# Nanobody substitutions against a SUKH superfamily protein

Target, a SUKH superfamily protein from Idiomarina: MTPPDHNTDIVGKFIDVSLYRELAETIPDENLEVIEQIPQKDKEQIVNAYKPYLNGMELSPFAVTLGDNVLFTNSVGTVYYVDFDFGVFDMGRSLDEFVAELKNGL

Starting nanobody, numbered sequentially along the chain: QVQLQESGGGLEQPGGSLRLSCATSGVTGKLIEYGWYRQAPGKQRELVATFSFGGVIDYADFVEGRFTISRDNAKNTVYLQMNGLRPEDTAVYYCHAERFDLRTLDPLDYWGQGTQVTVSS

This is the structural model for those sequences.
Amino acid sequence: MTPPDHNTDIVGKFIDVSLYRELAETIPDENLEVIEQIPQKDKEQIVNAYKPYLNGMELSPFAVTLGDNVLFTNSVGTVYYVDFDFGVFDMGRSLDEFVAELKNGL
Amino acid sequence: QVQLQESGGGLEQPGGSLRLSCATSGVTGKLIEYGWYRQAPGKQRELVATFSFGGVIDYADFVEGRFTISRDNAKNTVYLQMNGLRPEDTAVYYCHAERFDLRTLDPLDYWGQGTQVTVSS
Repeated sequence: MTPPDHNTDIVGKFIDVSLYRELAETIPDENLEVIEQIPQKDKEQIVNAYKPYLNGMELSPFAVTLGDNVLFTNSVGTVYYVDFDFGVFDMGRSLDEFVAELKNGL
Repeated sequence: QVQLQESGGGLEQPGGSLRLSCATSGVTGKLIEYGWYRQAPGKQRELVATFSFGGVIDYADFVEGRFTISRDNAKNTVYLQMNGLRPEDTAVYYCHAERFDLRTLDPLDYWGQGTQVTVSS
């Protein structure tokens, strides 16, 4: 049996902003809760709506945080955080690394 | 319901100062743009200052460095500090906000009722 290829059940986990330098320097020091995973059927329309804000990057959304901010990945799996107040942040993590950090914060 | 409430307008002398406030309430989700517009008698409403995506601030050319937009996220309030007031700044000043609704993917616009600024000639 192969491992699940979408072991990303992260709803209810909190992003520790202090692990991500650009976020910690810019975003107020508070825990961000992941409140929703974005299903495949919704990704294209979300990308189209966000396109003006993505600085020309080809990104795919996968989750929403409290405050309706959105997490994206690029084609090689790098995680980005998009915040309407503060802009677009490269989190410097692959999706697997990011998910591991969320789960280890339990 | 999103509501915008302006305050801080009034009568001032040329060269004087006023601070306008715009308190927001009823917001569920993210406001993606805050701004101030003004409308003088017989003129069309015009942009004064905005915050936009990523915290970008824009001012109309007539501001000439005299006004400063700022915000206090803890109070859900946007400010317009107005210095060096001139008679031509006399207008009703409106707070504007745009909300992006992730569920509907449509932006929604909200306007306050306006606050009068009068600068004596």

All structures and effects on binding were computed from predictions of the interface, and none was measured.

## K30Q

For the K30Q candidate, predicted affinity declined. The substitution replaced a positive CDR1 side chain with a neutral amide. Neither this candidate nor the starting design docked reliably, so no contact could explain the decline, and the starting design remained the template.

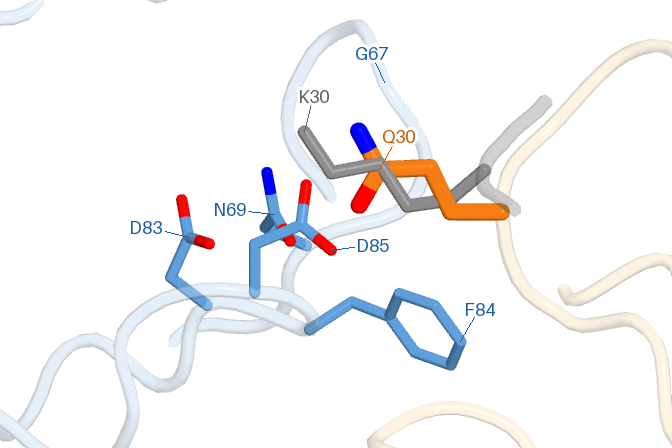
K30Q near target Asn69, Asp83 and Asp85, with the old side chain gray, the new one orange and target residues blue. These views use one predicted model apiece and draw its polar contacts as dashes; the text follows the consensus of the predictions, so the two can differ.

## L102Y

For this binder, L102Y was predicted to hinder binding. It placed a larger, hydroxyl-bearing ring in CDR3, but the binding position stayed uncertain and the cause could not be traced. Leu102 was retained.

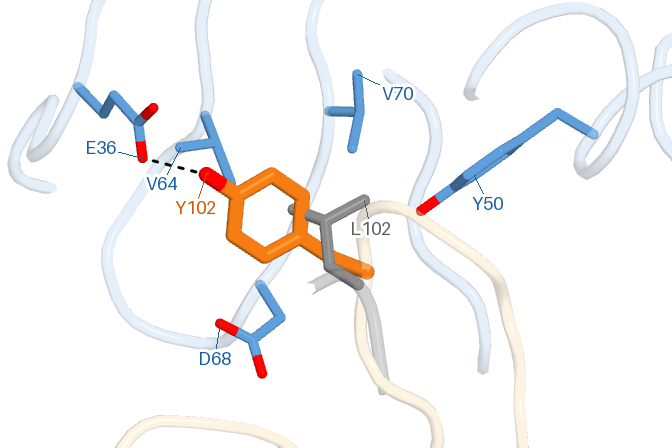
L102Y with target Tyr50, Val64, Asp68 and Val70.

## I32M

Applied to the template, I32M favored binding in the model. The nanobody now adopted a defined pose, with CDR1 Met32 resting against target Tyr53 and Phe84. Methionine is unbranched and flexible, and may have fitted these aromatic rings better than isoleucine. This candidate became the template.

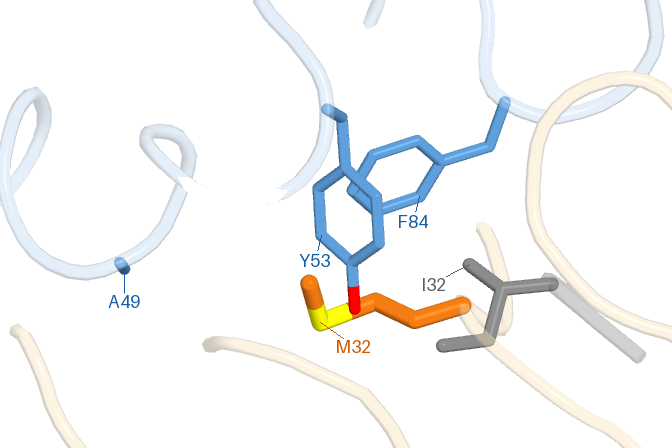
I32M with target Ala49, Tyr53 and Phe84.

## G29T, K30T, F53H and L105Q

Together, G29T, K30T, F53H and L105Q made predicted binding deteriorate sharply. The candidate lost its defined pose and was discarded.

In the template, CDR1 Gly29 grazed target Asp68, while Lys30 hydrogen-bonded to target Asn69 and formed salt bridges with Asp83 and Asp85. CDR2 Phe53 lay against target Tyr53, Val82, Phe84, Gly87 and Val88. CDR3 Leu105 covered target Asp42, Gln45 and Ile46, with a backbone hydrogen bond to Gln45. Removing the charge and making both hydrophobic side chains polar could each have been costly, but their effects were not separated.

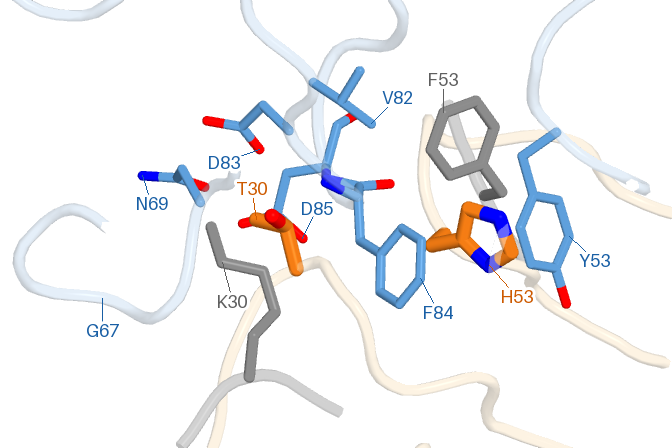
K30T and F53H laid onto the earlier pose, with target Tyr53, Asn69, Asp83, Phe84 and Asp85.

## F100L and L105I

The computed effect of F100L with L105I was strongly negative. In the template's CDR3, Phe100 met the helical target residues Ile46 and Ala49, next to the patch covered by Leu105. Both replacements were hydrophobic, yet no reliable pose remained, suggesting that size or branching mattered at one or both positions. Neither was kept.

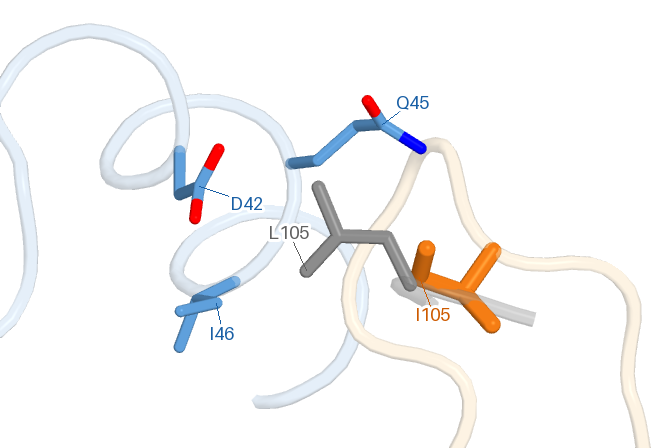
L105I laid onto the earlier pose, with target Asp42, Gln45 and Ile46.

## G54Q and R103K

G54Q with R103K was a probable impairment, and a large one. CDR2 Gly54 had made a backbone-to-backbone hydrogen bond with target Phe84, and CDR3 Arg103 had formed salt bridges with target Glu36 and Asp68. Glutamine may have crowded the close backbone approach, or lysine may have failed to reproduce arginine's broad charged group. The candidate could not be placed reliably and was dropped.

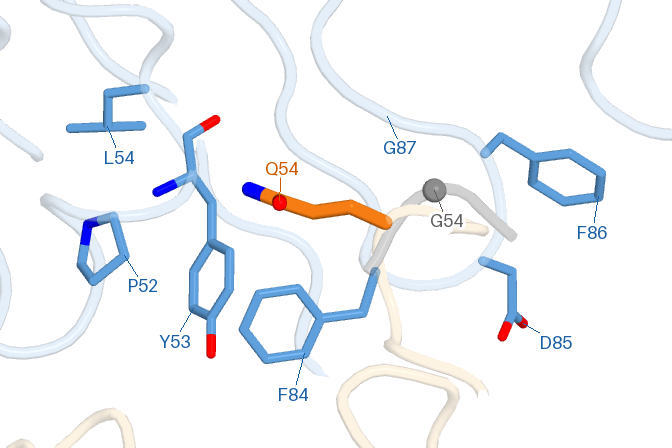
G54Q laid onto the earlier pose, with target Tyr53, Phe84, Asp85, Phe86 and Gly87.

## L102F

For the L102F candidate, predicted affinity declined steeply. Leu102 had occupied a largely hydrophobic pocket formed by target Ile46, Tyr50, Val64, Asp68 and Val70. With phenylalanine the pose became uncertain, possibly because this version of CDR3 could not seat the larger ring. The template was unchanged.

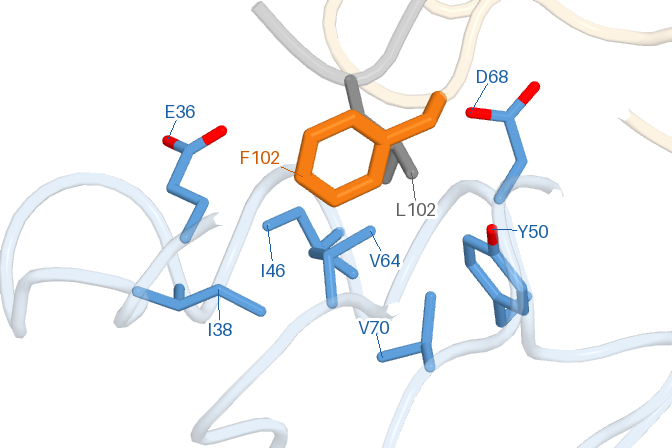
L102F with target Ile46, Tyr50, Val64, Asp68 and Val70.

## S52G

For this binder, S52G was predicted to help binding. Serine and glycine at this CDR2 position both made only glancing contact with target Phe84, so the contacts did not explain the gain. Glycine may have let the neighboring Phe53 and Gly54 of the binder settle more easily. S52G joined I32M in the template.

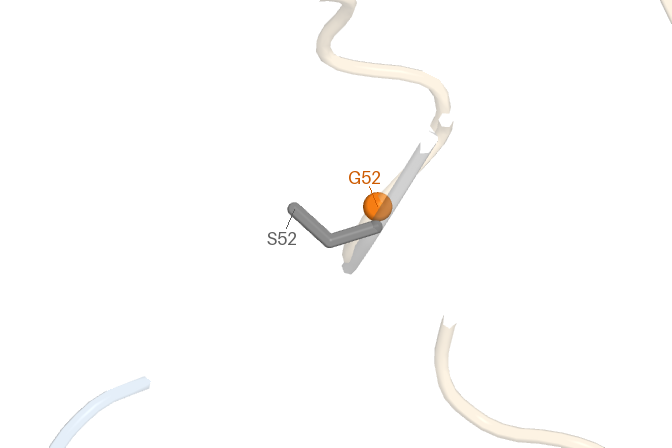
S52G, with no target residue close enough to be drawn.

## L102F on the Gly52 template

Applied to the new template, L102F strongly disfavored predicted binding. This time the pose held, and Phe102 touched the same target residues as leucine: Ile46, Tyr50, Val64, Asp68 and Val70. The ring thus reached no new partner, though the contacts did not account for so large a loss. Leu102 stayed.

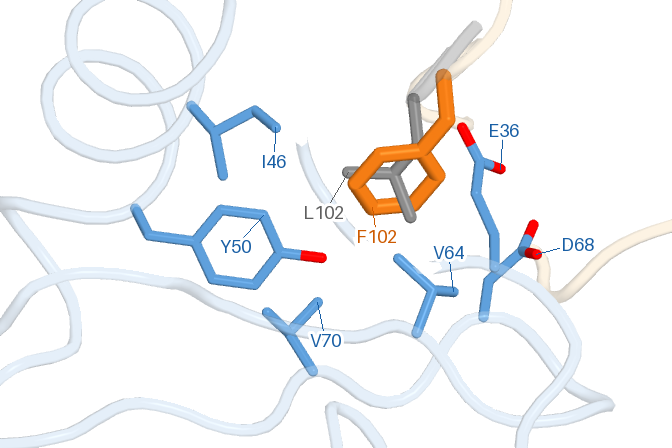
L102F with target Glu36, Ile46, Tyr50, Val64, Asp68 and Val70.

## G54D and L102F

With G54D and L102F, modelled binding fell far below that of the template. The pose was no longer defined, leaving no support for the backbone bond from binder position 54 to target Phe84 or for the pocket contacts of position 102. Aspartate might have been repelled by target Asp83 and Asp85, but L102F alone had already caused a large loss. The pair was discarded.

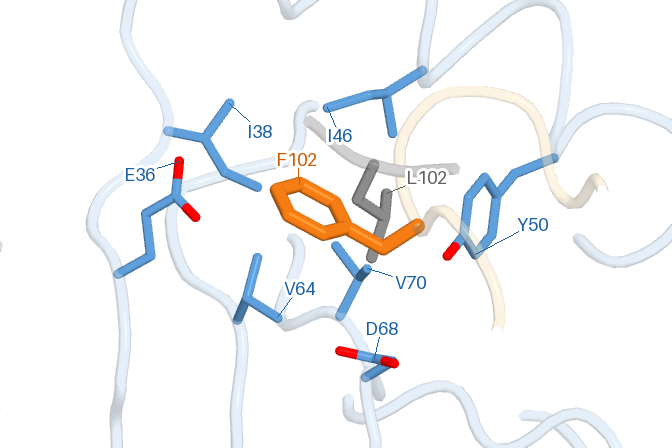
L102F with target Ile38, Ile46, Tyr50, Val64, Asp68 and Val70.

## L31F and G54S

The predicted effect of L31F with G54S was positive. CDR1 Leu31 had lacked a consistent contact, whereas Phe31 brushed target Phe84. Ser54 preserved the backbone hydrogen bond to Phe84 and added contact with target Phe86, while binder Arg103 gained packing against target Glu36. Serine was apparently small enough to extend the contact without disturbing the backbone pairing. Neither substitution could be credited alone, and both entered the template.

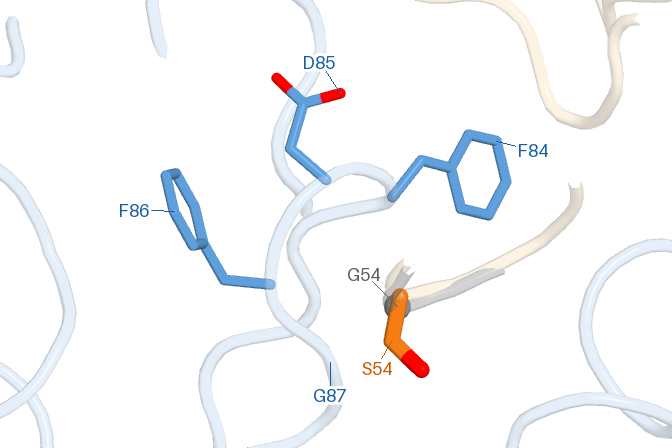
G54S with target Phe84, Asp85, Phe86 and Gly87.

## F31N and L105I

F31N with L105I was predicted to be a severe impairment. Asparagine removed the ring that had brushed target Phe84, and isoleucine moved the branch point of the side chain covering target Asp42, Gln45 and Ile46. No dependable pose remained, and the template was retained. L105I had now appeared in two large losses, suggesting a preference for leucine, although it was never tested alone.

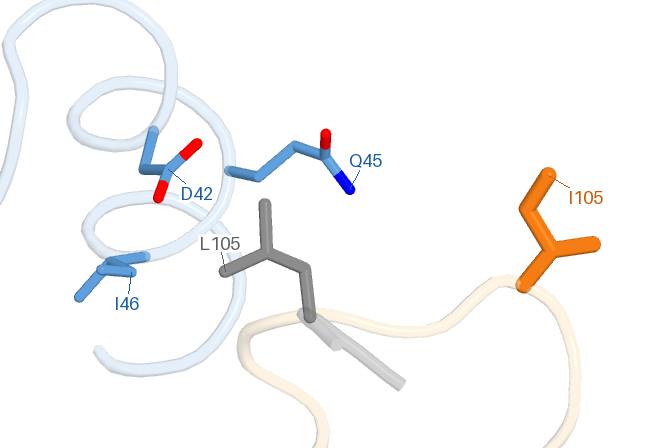
L105I laid onto the earlier pose, with target Asp42, Gln45 and Ile46.

## K30Y

For the K30Y candidate, computed affinity declined markedly. Tyrosine could not replace the salt bridges from Lys30 to target Asp83 and Asp85, and the lysine's hydrogen bond to target Asn69 was lost along with the defined pose. Together with the earlier K30Q result, this suggested that the acidic patch favored a positive charge. Lys30 was kept.

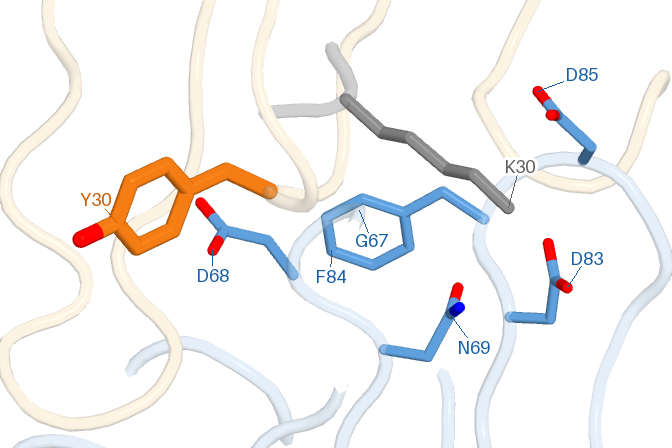
K30Y laid onto the earlier pose, with target Asn69, Asp83, Phe84 and Asp85.

## P107E

For this binder, P107E was roughly binding-neutral in the prediction. CDR3 Pro107 had no persistent contact, and Glu107 only skimmed target Ala49, while binder Leu105 regained its backbone hydrogen bond to target Gln45. The position appeared peripheral and tolerant, and the substitution was not carried forward.

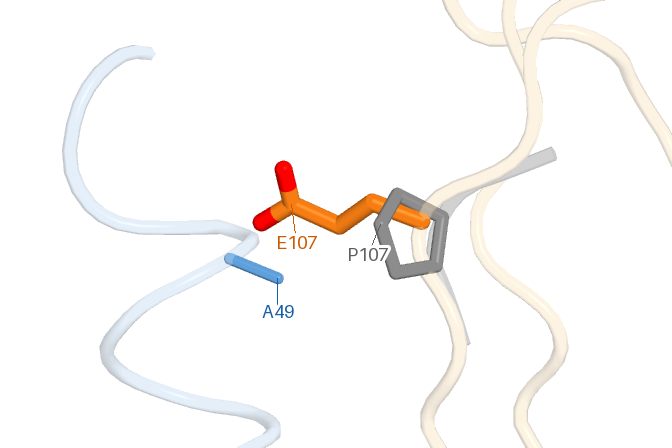
P107E with target Ala49.

## E98R, L102F, T104I and D106E

Applied together to the template's CDR3, E98R, L102F, T104I and D106E favored predicted binding. Position 98 had no lasting target contact before or after, although arginine's charge may have suited the acidic target. Ile104 and Glu106 newly grazed target Gln45, and Phe102 contacted the same pocket residues as leucine.

Elsewhere, binder Phe100 reached target Tyr50. Binder Lys30 gained a backbone-to-backbone hydrogen bond with target Gly67 and packing against Asp83, but gave up its salt bridge to Asp85. Binder Arg103 lost its contacts with target Glu36. These shifts suggested a slightly reseated interface, which no single substitution could be shown to cause. All four were carried forward.

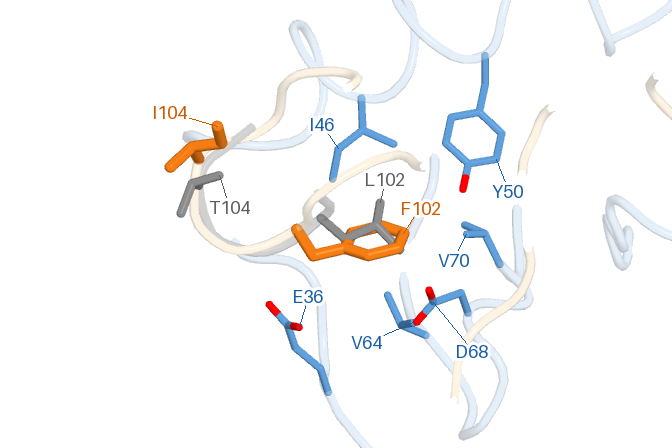
L102F and T104I with target Ile46, Tyr50, Val64, Asp68 and Val70.

## F102L

With the reversion F102L, modelled binding deteriorated relative to the template. Leu102 kept target Ile46, Val64, Asp68 and Val70, but both it and binder Phe100 lost Tyr50. Binder Lys30 lost its Gly67 bond and Asp83 packing. Salt bridges returned from Lys30 to target Asp85 and from binder Arg103 to target Glu36 and Asp68, evidently without compensating.

Phenylalanine was therefore preferred here, although it had been strongly disfavored in earlier templates. Its value apparently depended on the surrounding substitutions, and it was retained.

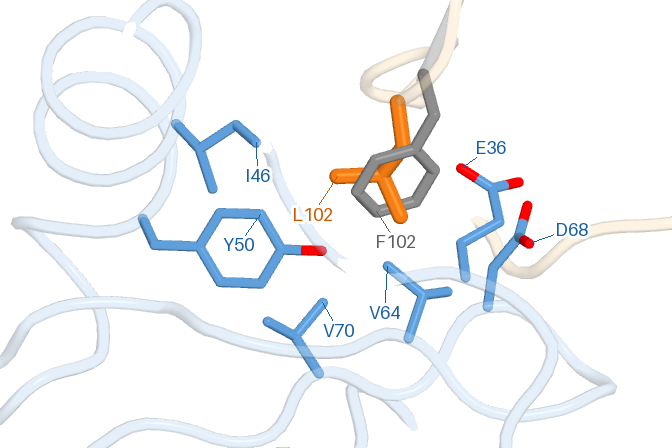
F102L with target Ile46, Tyr50, Val64, Asp68 and Val70.

## S54N and F102R

The computed effect of S54N with F102R was negative. Asn54 kept the backbone bond to target Phe84 and lay against Phe86 and Gly87, but lacked the hydrogen bond that Ser54 made to the Phe86 backbone in this template. Arg102 formed salt bridges with target Glu36 and Asp68 and still touched Val64, but abandoned Ile46, Tyr50 and Val70. Binder Lys30 traded its Asp83 packing for the Asp85 salt bridge. The new charge pairs probably did not repay the lost hydrophobic contact, although S54N may have contributed. Neither was kept.

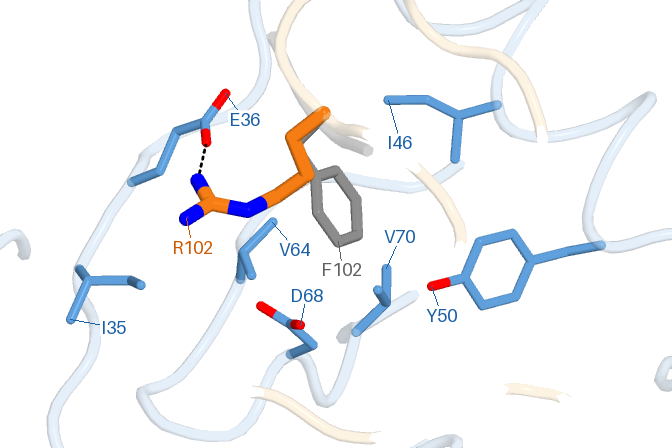
F102R with target Glu36, Ile46, Tyr50, Val64, Asp68 and Val70.

## Final design and the target's preferences

The best design carried L31F, I32M, S52G, G54S, E98R, L102F, T104I and D106E. It had a confidently modelled interface and was predicted to bind far better than the starting nanobody.

Final nanobody: QVQLQESGGGLEQPGGSLRLSCATSGVTGKFMEYGWYRQAPGKQRELVATFGFSGVIDYADFVEGRFTISRDNAKNTVYLQMNGLRPEDTAVYYCHARRFDFRILEPLDYWGQGTQVTVSS

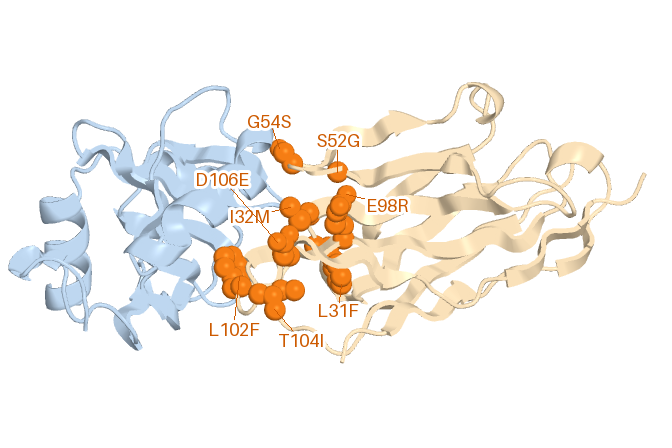
The final complex, with the target pale blue, the binder pale orange and side chains that differ from the start as orange spheres.

The predictions favored hydrophobic coverage of two target regions. Around target Tyr53 and Phe84, the binder used flexible Met32 and aromatic Phe53, supported by small residues at positions 52 and 54 and hydrogen bonds from Ser54 to the target's Phe84 and Phe86 backbone. Around target Ile46 and Tyr50, it used Phe100, Leu105 and a hydrophobic residue at 102, where phenylalanine was preferred only in the remodelled CDR3.

Positive side chains complemented the adjoining acidic residues. In the final model, binder Lys30 paired with target Asp83, framework Arg71 with target Asp85, and CDR3 Arg99 with target Asp68.

The predictions argued against replacing Lys30 with a neutral residue or enlarging position 102 in the original CDR3. On the weaker evidence of combined substitutions, they also disfavored residues larger than serine at 54, a charge at 102, and departures from Phe53, Phe100 or Leu105.